# Reshaping a nanobody interface with HapK

The target was the REDY-like protein HapK from Alphaproteobacteria: MRIIALFNLKPDVAIADYESWAAKSDMPGVRSLVSVKDFNVYRTTGLLFADGAPPYQYVEILDITHMDEFQKDCASDLVSQLGAELANFADNAVFMTTELMMEG

The starting binder was this nanobody, numbered sequentially along its chain: EVQLAESGGGLVEPGGSLRLSCAASGRTSGILTLGWGRQAPGKQRELVATITSKGAAIYVDSVKGRFTISRDNAKNTVYLQMNSLKPEDTAVYYCNAVSMSEEGTLQQSWGQGTQVTVSS

This is the structural model for those sequences.
Amino acid sequence: MRIIALFNLKPDVAIADYESWAAKSDMPGVRSLVSVKDFNVYRTTGLLFADGAPPYQYVEILDITHMDEFQKDCASDLVSQLGAELANFADNAVFMTTELMMEG
Amino acid sequence: EVQLAESGGGLVEPGGSLRLSCAASGRTSGILTLGWGRQAPGKQRELVATITSKGAAIYVDSVKGRFTISRDNAKNTVYLQMNSLKPEDTAVYYCNAVSMSEEGTLQQSWGQGTQVTVSS
């Protein structure tokens, strides 16, 4: 199962500060969870075949085993603390659950 | 969607103690952490202490050993016990919550603040 998060940084947050925190804390912390198979953070660089700013600066892609196991991990102190820290950097990050529409 | 109400600020001499309280209301089921921040005159607001629903607490170094955060989950209330207060602790103290909203967004909420003044 794949969870996707979309967000922009708060206006006063430097990219380097968020990315340093993400590399040192968020990515190792989330990747240590029993329910997490993989976790990647992408910085957007533009629009495909167009000028202008993308609507979101960052995309998180989180691959989990099962929602029940993930809910248990999300109740942990670690995830609560990482979420609180993300809220200092990100402006109303939205988290969406997804499933494969069709096997490839 | 989370509402926060602080109380317990006041004037105290150096070395004294105060206990702050904050009641959370509204959509409390999505709360990840409760906590306290402070803003001294002319400075940026800083987080001081946070606590998870399971009671895990994090403190900024300047208050470790002097401040203790606790929460009453049944009352959705967070407390900050401030001991051995110093003049540099003078600030407006704000209750803080981080929560997941019904719209699936990660949100940070702040209360209106309560003044703490440490002066002889």

All structures and effects on binding were computed predictions, not measurements.

## CDR2 and the target's helix

The first round changed the binder from I to K at position 58, and what this did was boost predicted binding. I58 had rested against target Q81. The lysine kept that contact and added a salt bridge to target E85, probably because its long chain could both pack and carry a positive charge to the acid. This design became the parent sequence, the best so far and the base for further changes.

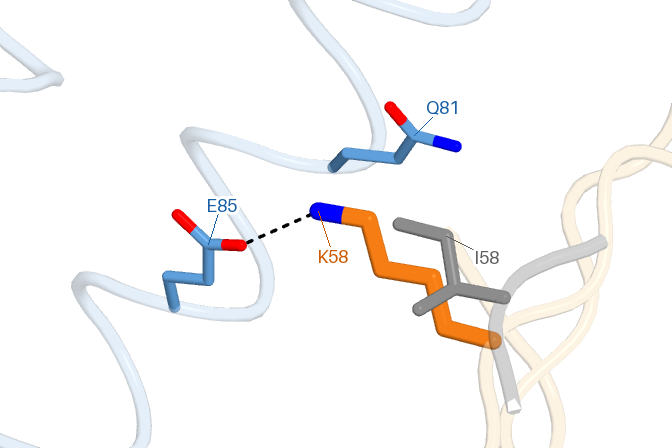
I to K at position 58, with the old side chain in gray, the new one in orange and target Q81 and E85 in blue. The close-ups each come from a single predicted structure, whose polar contacts are dashed; the text follows the consensus of the predictions, so the two can differ.

With K to R at position 54, predicted binding held. Either side chain hydrogen-bonded to the backbone of target A75 and lay against target D77, so the larger basic group seemed to offer nothing extra. The parent sequence kept K54.

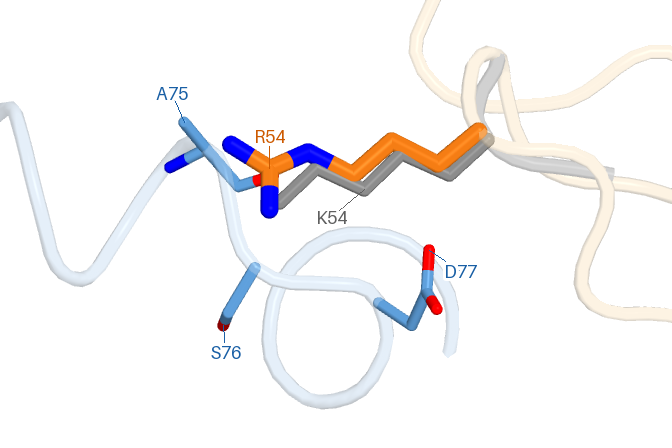
K to R at position 54, beside target A75, S76 and D77.

## CDR3, CDR1 and the target's strand and helix

Round 3 concerned G to D at position 104, in CDR3, and modelled binding worsened. The backbone hydrogen bond to target F95 survived, but the binder's neighboring T105 lost its contact with target V94. Glycine can adopt backbone angles that other residues find costly, and the loop may have needed that freedom to lie along the target's strand. G104 stayed.

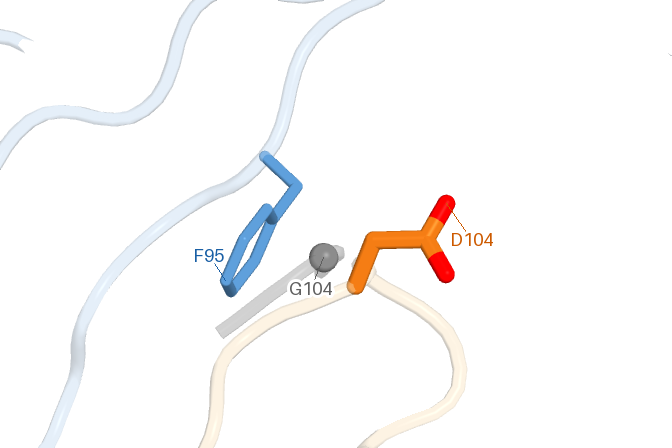
G to D at position 104, next to target F95.

The binder was next modified through V to G at position 98 and L to I at position 106, and its predicted affinity fell sharply. V98 had covered target A84 and A87. L106 had nestled among target G83, L86, A87 and F95, with a backbone hydrogen bond to target A93. The variant could not be placed reliably on HapK and was dropped. Removing one nonpolar side chain and reshaping another may have spoiled the fit, though neither change was tested alone.

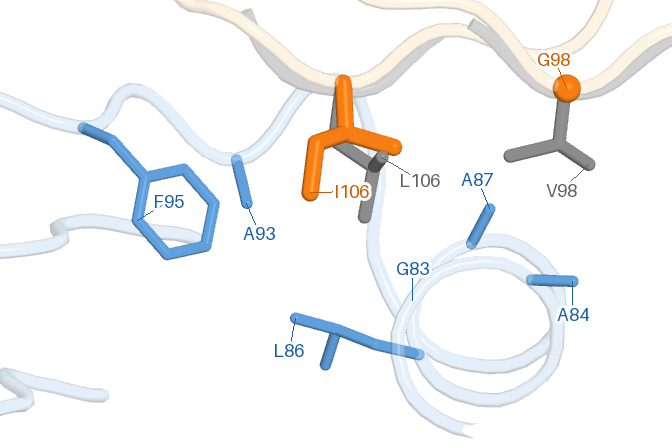
V to G at position 98 and L to I at position 106, overlaid on the parent's pose near target G83, A84, L86, A87 and F95.

What T to R at position 33 and Q to P at position 108 did together was greatly reduce predicted binding. T33, in CDR1, had touched target S80 and A84, while Q108 had hydrogen-bonded to target K10 and N88. No dependable complex emerged, and the pair was discarded. Arginine may have crowded the helix, and proline lacks glutamine's hydrogen-bonding side chain, so either could have been responsible.

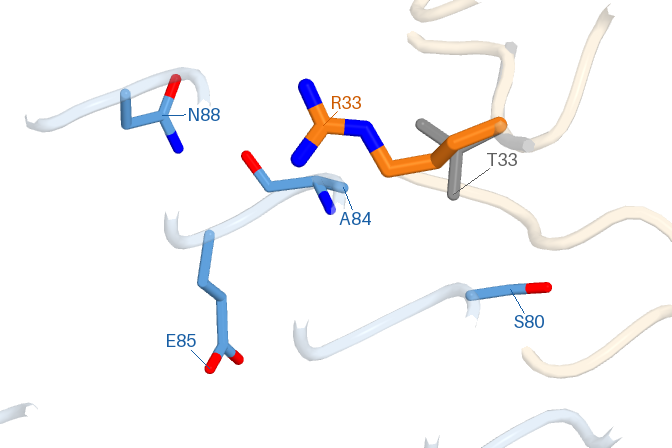
T to R at position 33, overlaid on the parent's pose near target S80, A84, E85 and N88.

Computed binding with T to V at position 105 stayed about level. Both residues lay against target N92 and V94. They have nearly the same shape, which suggested that threonine's hydroxyl contributed little here. The parent sequence kept T105.

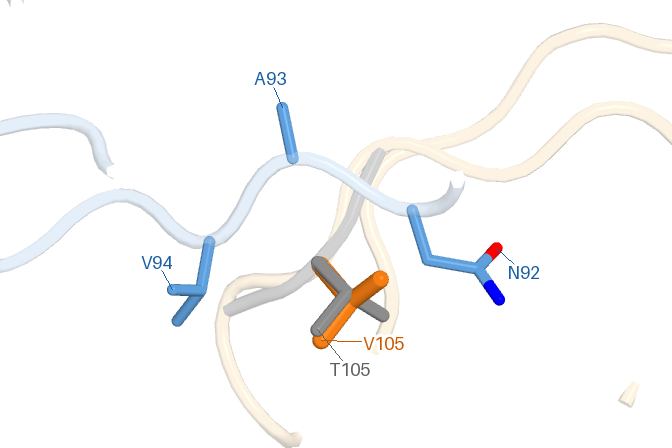
T to V at position 105, beside target N92, A93 and V94.

## The CDR2 and CDR3 loops

Round 7 paired K to R at position 54 with E to A at position 102, and predicted binding held. R54 kept the hydrogen bond to the backbone of target A75 but no longer leaned on target D77. Position 102, in CDR3, made no lasting contact with HapK as either residue, which probably explained its tolerance. Neither change was kept.

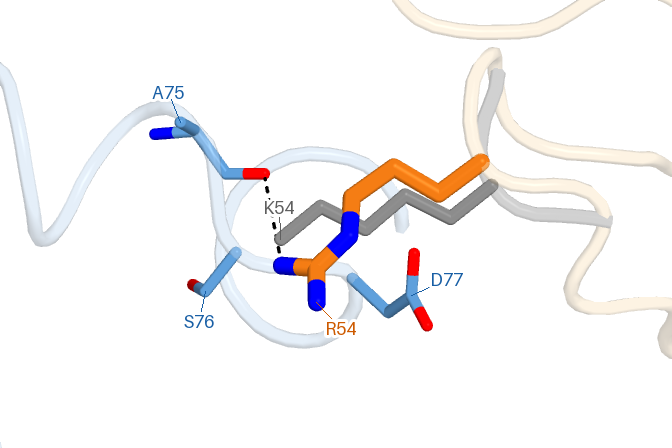
K to R at position 54, with target A75, S76 and D77.

When the binder received G to R at position 104 and L to I at position 106, its expected affinity dropped steeply. The backbone hydrogen bonds to target F95 and A93 remained, and I106 still touched target G83, A87 and F95, but it lost target L86. Isoleucine branches closer to the backbone than leucine and may have reached less deeply. Losing the glycine could also have hurt, as in round 3. The parent sequence stood.

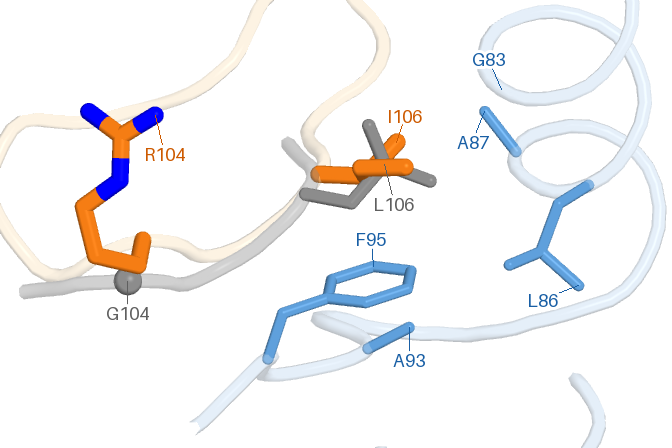
G to R at position 104 and L to I at position 106, among target G83, L86, A87, A93 and F95.

What V to A at position 98 and Q to E at position 108 did was strengthen predicted binding. E108 formed a salt bridge with target K10 where glutamine had made a hydrogen bond. It also kept the hydrogen bond to target N88 and packed against target A87 and N88. The smaller A98 retained target A84 but released A87. Elsewhere, target Q81 gained a contact with binder T33 and a hydrogen bond from binder T50. The charge pair was a plausible cause, though the changes were not separated. Both entered the parent sequence.

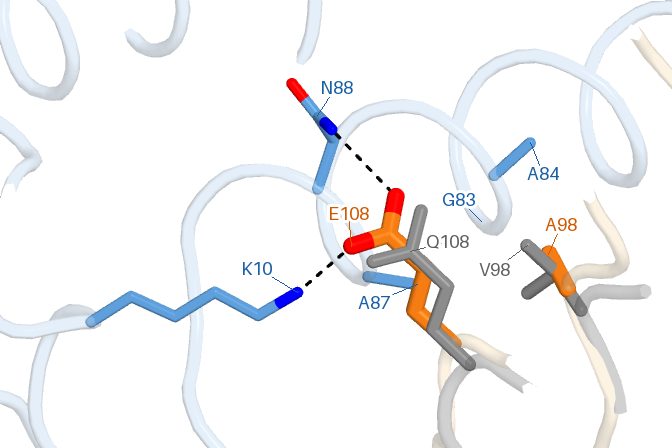
V to A at position 98 and Q to E at position 108, near target K10, A84, A87 and N88.

With T to V at position 105 on this new parent sequence, modelled binding was about the same. Valine again matched threonine's contacts with target N92 and V94, consistent with a site more sensitive to shape than polarity. The change was not adopted.

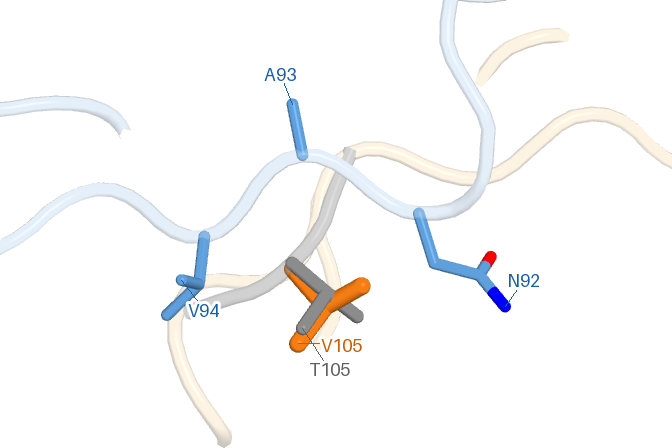
T to V at position 105, alongside target N92, A93 and V94.

Round 11 returned to K to R at position 54, and predicted binding was essentially unchanged. This time arginine stayed against target D77 but lost the hydrogen bond to the backbone of target A75, suggesting that this bond mattered little. K54 remained.

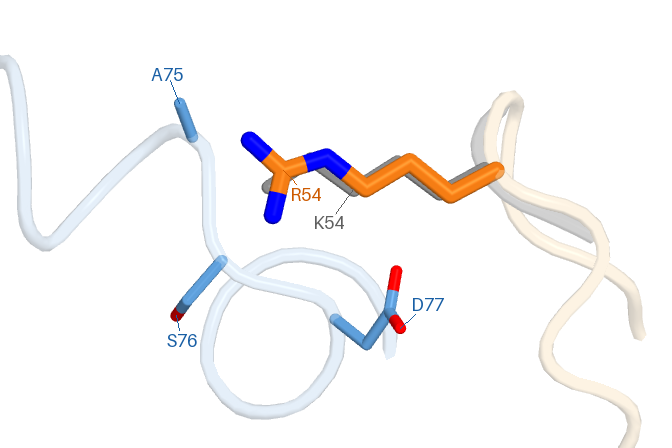
K to R at position 54, near target A75, S76 and D77.

## The helix face from target D77 to A87

Through A to S at position 56 and A to V at position 98, the binder lost much of its predicted affinity. S56 still touched target D77, but the hydrogen bond from its backbone to target Q81 disappeared. V98 regained target A87, while binder E108 lost its hydrogen bond to target N88 and binder T33 parted from target Q81. Extra bulk at either site may have shifted the binder against the helix, so that a local gain came with losses elsewhere. Both changes were dropped.

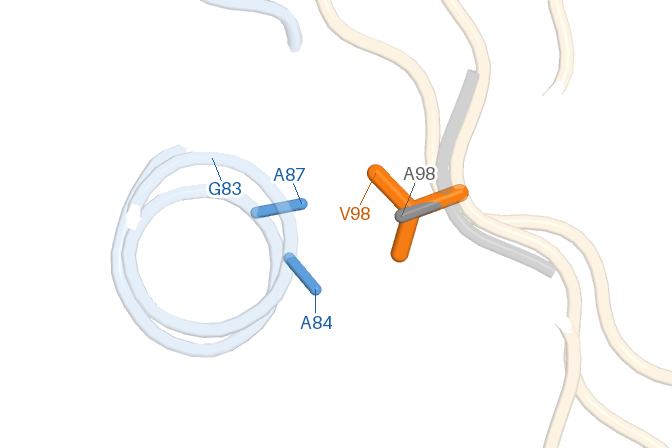
A to V at position 98, facing target G83, A84 and A87.

What T to N at position 33 and G to A at position 104 did was weaken predicted binding severely. N33 kept target A84 but gave up S80 and Q81, while A104 preserved the backbone bond to target F95. Binder L32 also lost target S80, framework residue L47 lost target N88, and binder T50 lost its hydrogen bond to target Q81. Asparagine may have fitted the helix poorly, or alanine may have strained CDR3. Neither was carried forward.

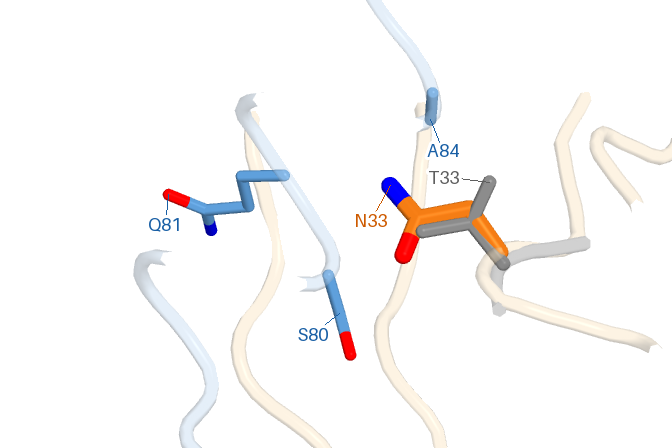
T to N at position 33, facing target S80, Q81 and A84.

Computed binding with A to L at position 98 and L to S at position 106 was far worse. The variant had no trustworthy bound arrangement, so only the old contacts could be read. Leucine may have been too large where A98 met target A84, and a small polar serine would poorly cover the nonpolar patch of target G83, L86, A87 and F95. The parent sequence was retained.

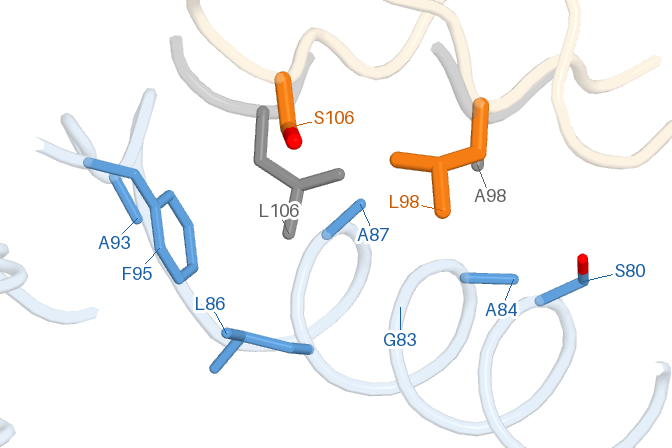
A to L at position 98 and L to S at position 106, overlaid on the parent's pose near target G83, A84, L86, A87 and F95.

Round 15 concerned T to Q at position 52, in CDR2, and predicted binding worsened greatly. T52 had hydrogen-bonded to target D77 and fitted against target D77, S80 and Q81. Glutamine bonded to the backbone of D77 instead and lost Q81. Binder T33 and T50 also lost hold of target Q81, as did binder L47 of target N88. The longer side chain probably disturbed a close fit across the helix. T52 stayed.

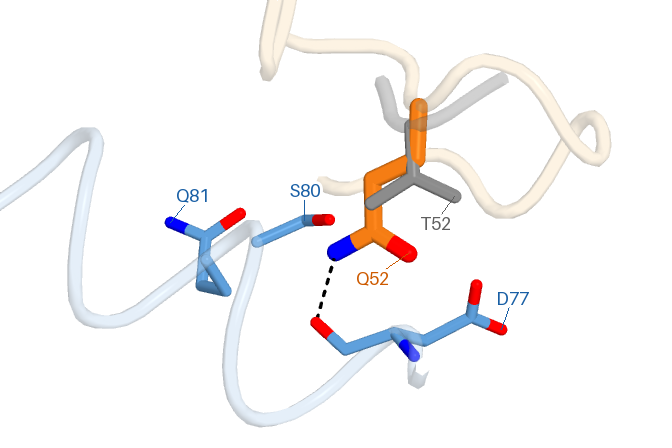
T to Q at position 52, beside target D77, S80 and Q81.

The binder was then modified through T to I at position 50 and T to V at position 105, and its predicted affinity rose. In CDR2, I50 replaced a hydrogen bond to target Q81 with packing, while binder T33 and K58 ceased to touch that residue. V105 kept the contacts with target N92 and V94. Since valine alone had been neutral on the same parent sequence, isoleucine was the likelier source of the gain, perhaps by covering the nonpolar stem of target Q81. Both changes joined the parent sequence.

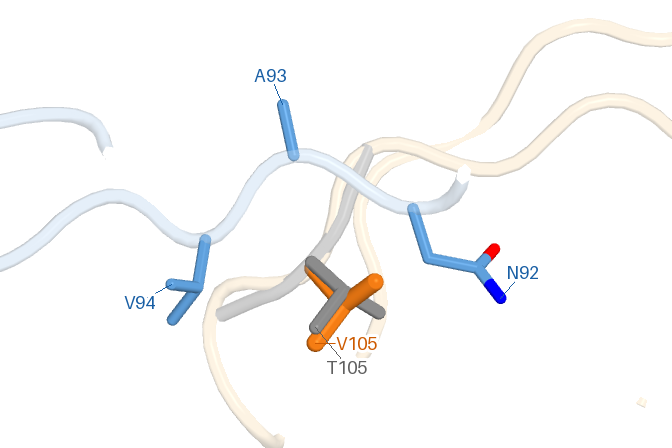
T to V at position 105, with target N92, A93 and V94.

## Around target K10 and the N92 to F95 stretch

What E to V at position 108 did was cut predicted binding sharply. Valine still packed against target A87 and N88, but could form neither the salt bridge to target K10 nor the hydrogen bond to N88. Because this change came alone, it gave good reason to think that packing could not replace those polar interactions. E108 was kept.

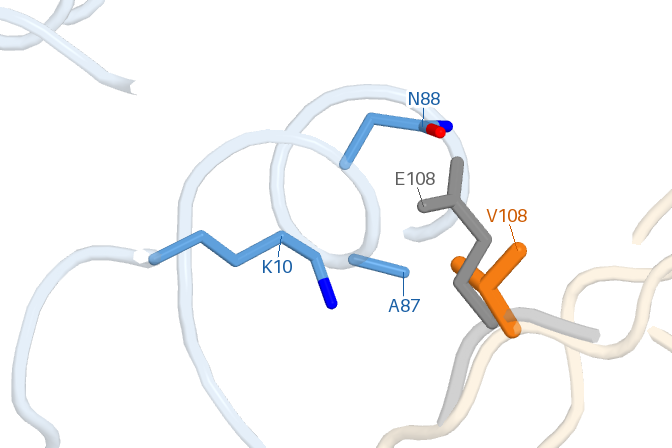
E to V at position 108, near target K10, A87 and N88.

With G to P at position 104 and V to L at position 105, modelled binding deteriorated badly. The prediction gave no convincing placement of the binder. G104 had paired with the backbone of target F95, and proline, which is rigid and has no amide hydrogen, may have disrupted that pairing. Leucine might also have fitted target N92 and V94 less well than valine. The pair was set aside.

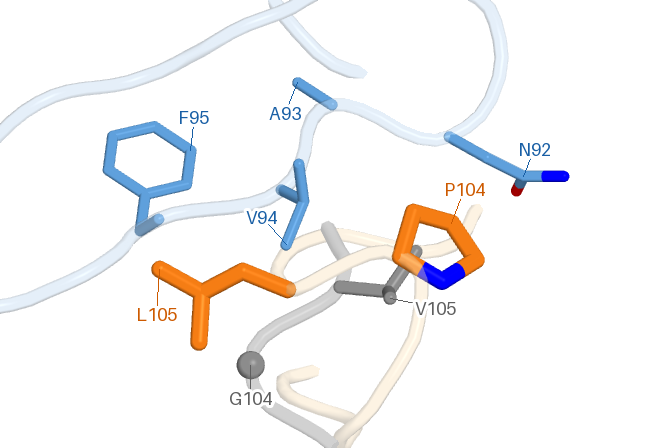
G to P at position 104 and V to L at position 105, overlaid on the parent's pose along target N92, A93, V94 and F95.

Round 19 combined T to D at position 33 with L to F at position 106, and predicted binding was much poorer. Here too the complex was too uncertain to interpret. Aspartate would bring a charge to the close contact with target S80 and A84, and phenylalanine might overfill leucine's place between target L86, A87 and F95. Their effects could not be told apart, and neither was kept.

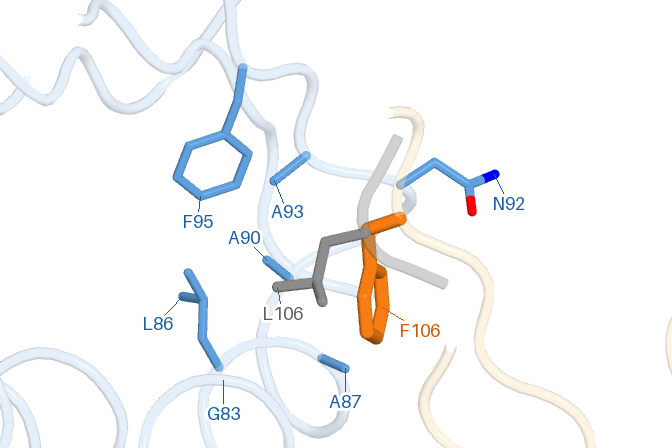
L to F at position 106, overlaid on the parent's pose near target G83, L86, A87, A93 and F95.

## The whole interface

The best design came from round 16 and was predicted to bind far better than the starting nanobody. It carried T to I at position 50, I to K at position 58, V to A at position 98, T to V at position 105 and Q to E at position 108.

Its sequence was: EVQLAESGGGLVEPGGSLRLSCAASGRTSGILTLGWGRQAPGKQRELVAIITSKGAAKYVDSVKGRFTISRDNAKNTVYLQMNSLKPEDTAVYYCNAASMSEEGVLQESWGQGTQVTVSS

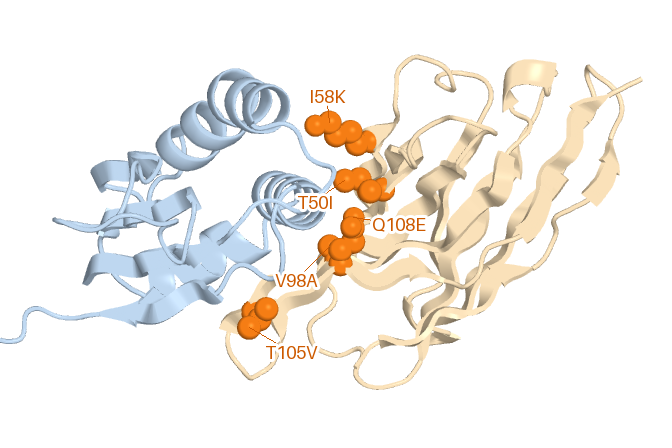
The final complex, with the target in pale blue, the binder in pale orange and the side chains that differ from the start as orange spheres.

The predictions favored a binder that answered HapK's charges, with lysine at position 58 for target E85 and glutamate at position 108 for target K10 and the nearby N88. Along the helix they favored compact residues, most clearly binder T52 at target D77, together with a nonpolar I50 against target Q81. Along the strand and its adjoining loop, they favored backbone pairing from binder G104 and L106, with the leucine covering target G83, L86, A87 and F95. Support for binder T33, A56, A98 and L106 came only from paired changes and was less certain.

The modelled interface tolerated lysine or arginine at binder position 54, glutamate or alanine at 102, and threonine or valine at 105. The predictions argued against replacing the binder's G104, lengthening T52 or making E108 nonpolar and, more tentatively, against adding bulk at positions 33, 56 and 98 or reshaping L106.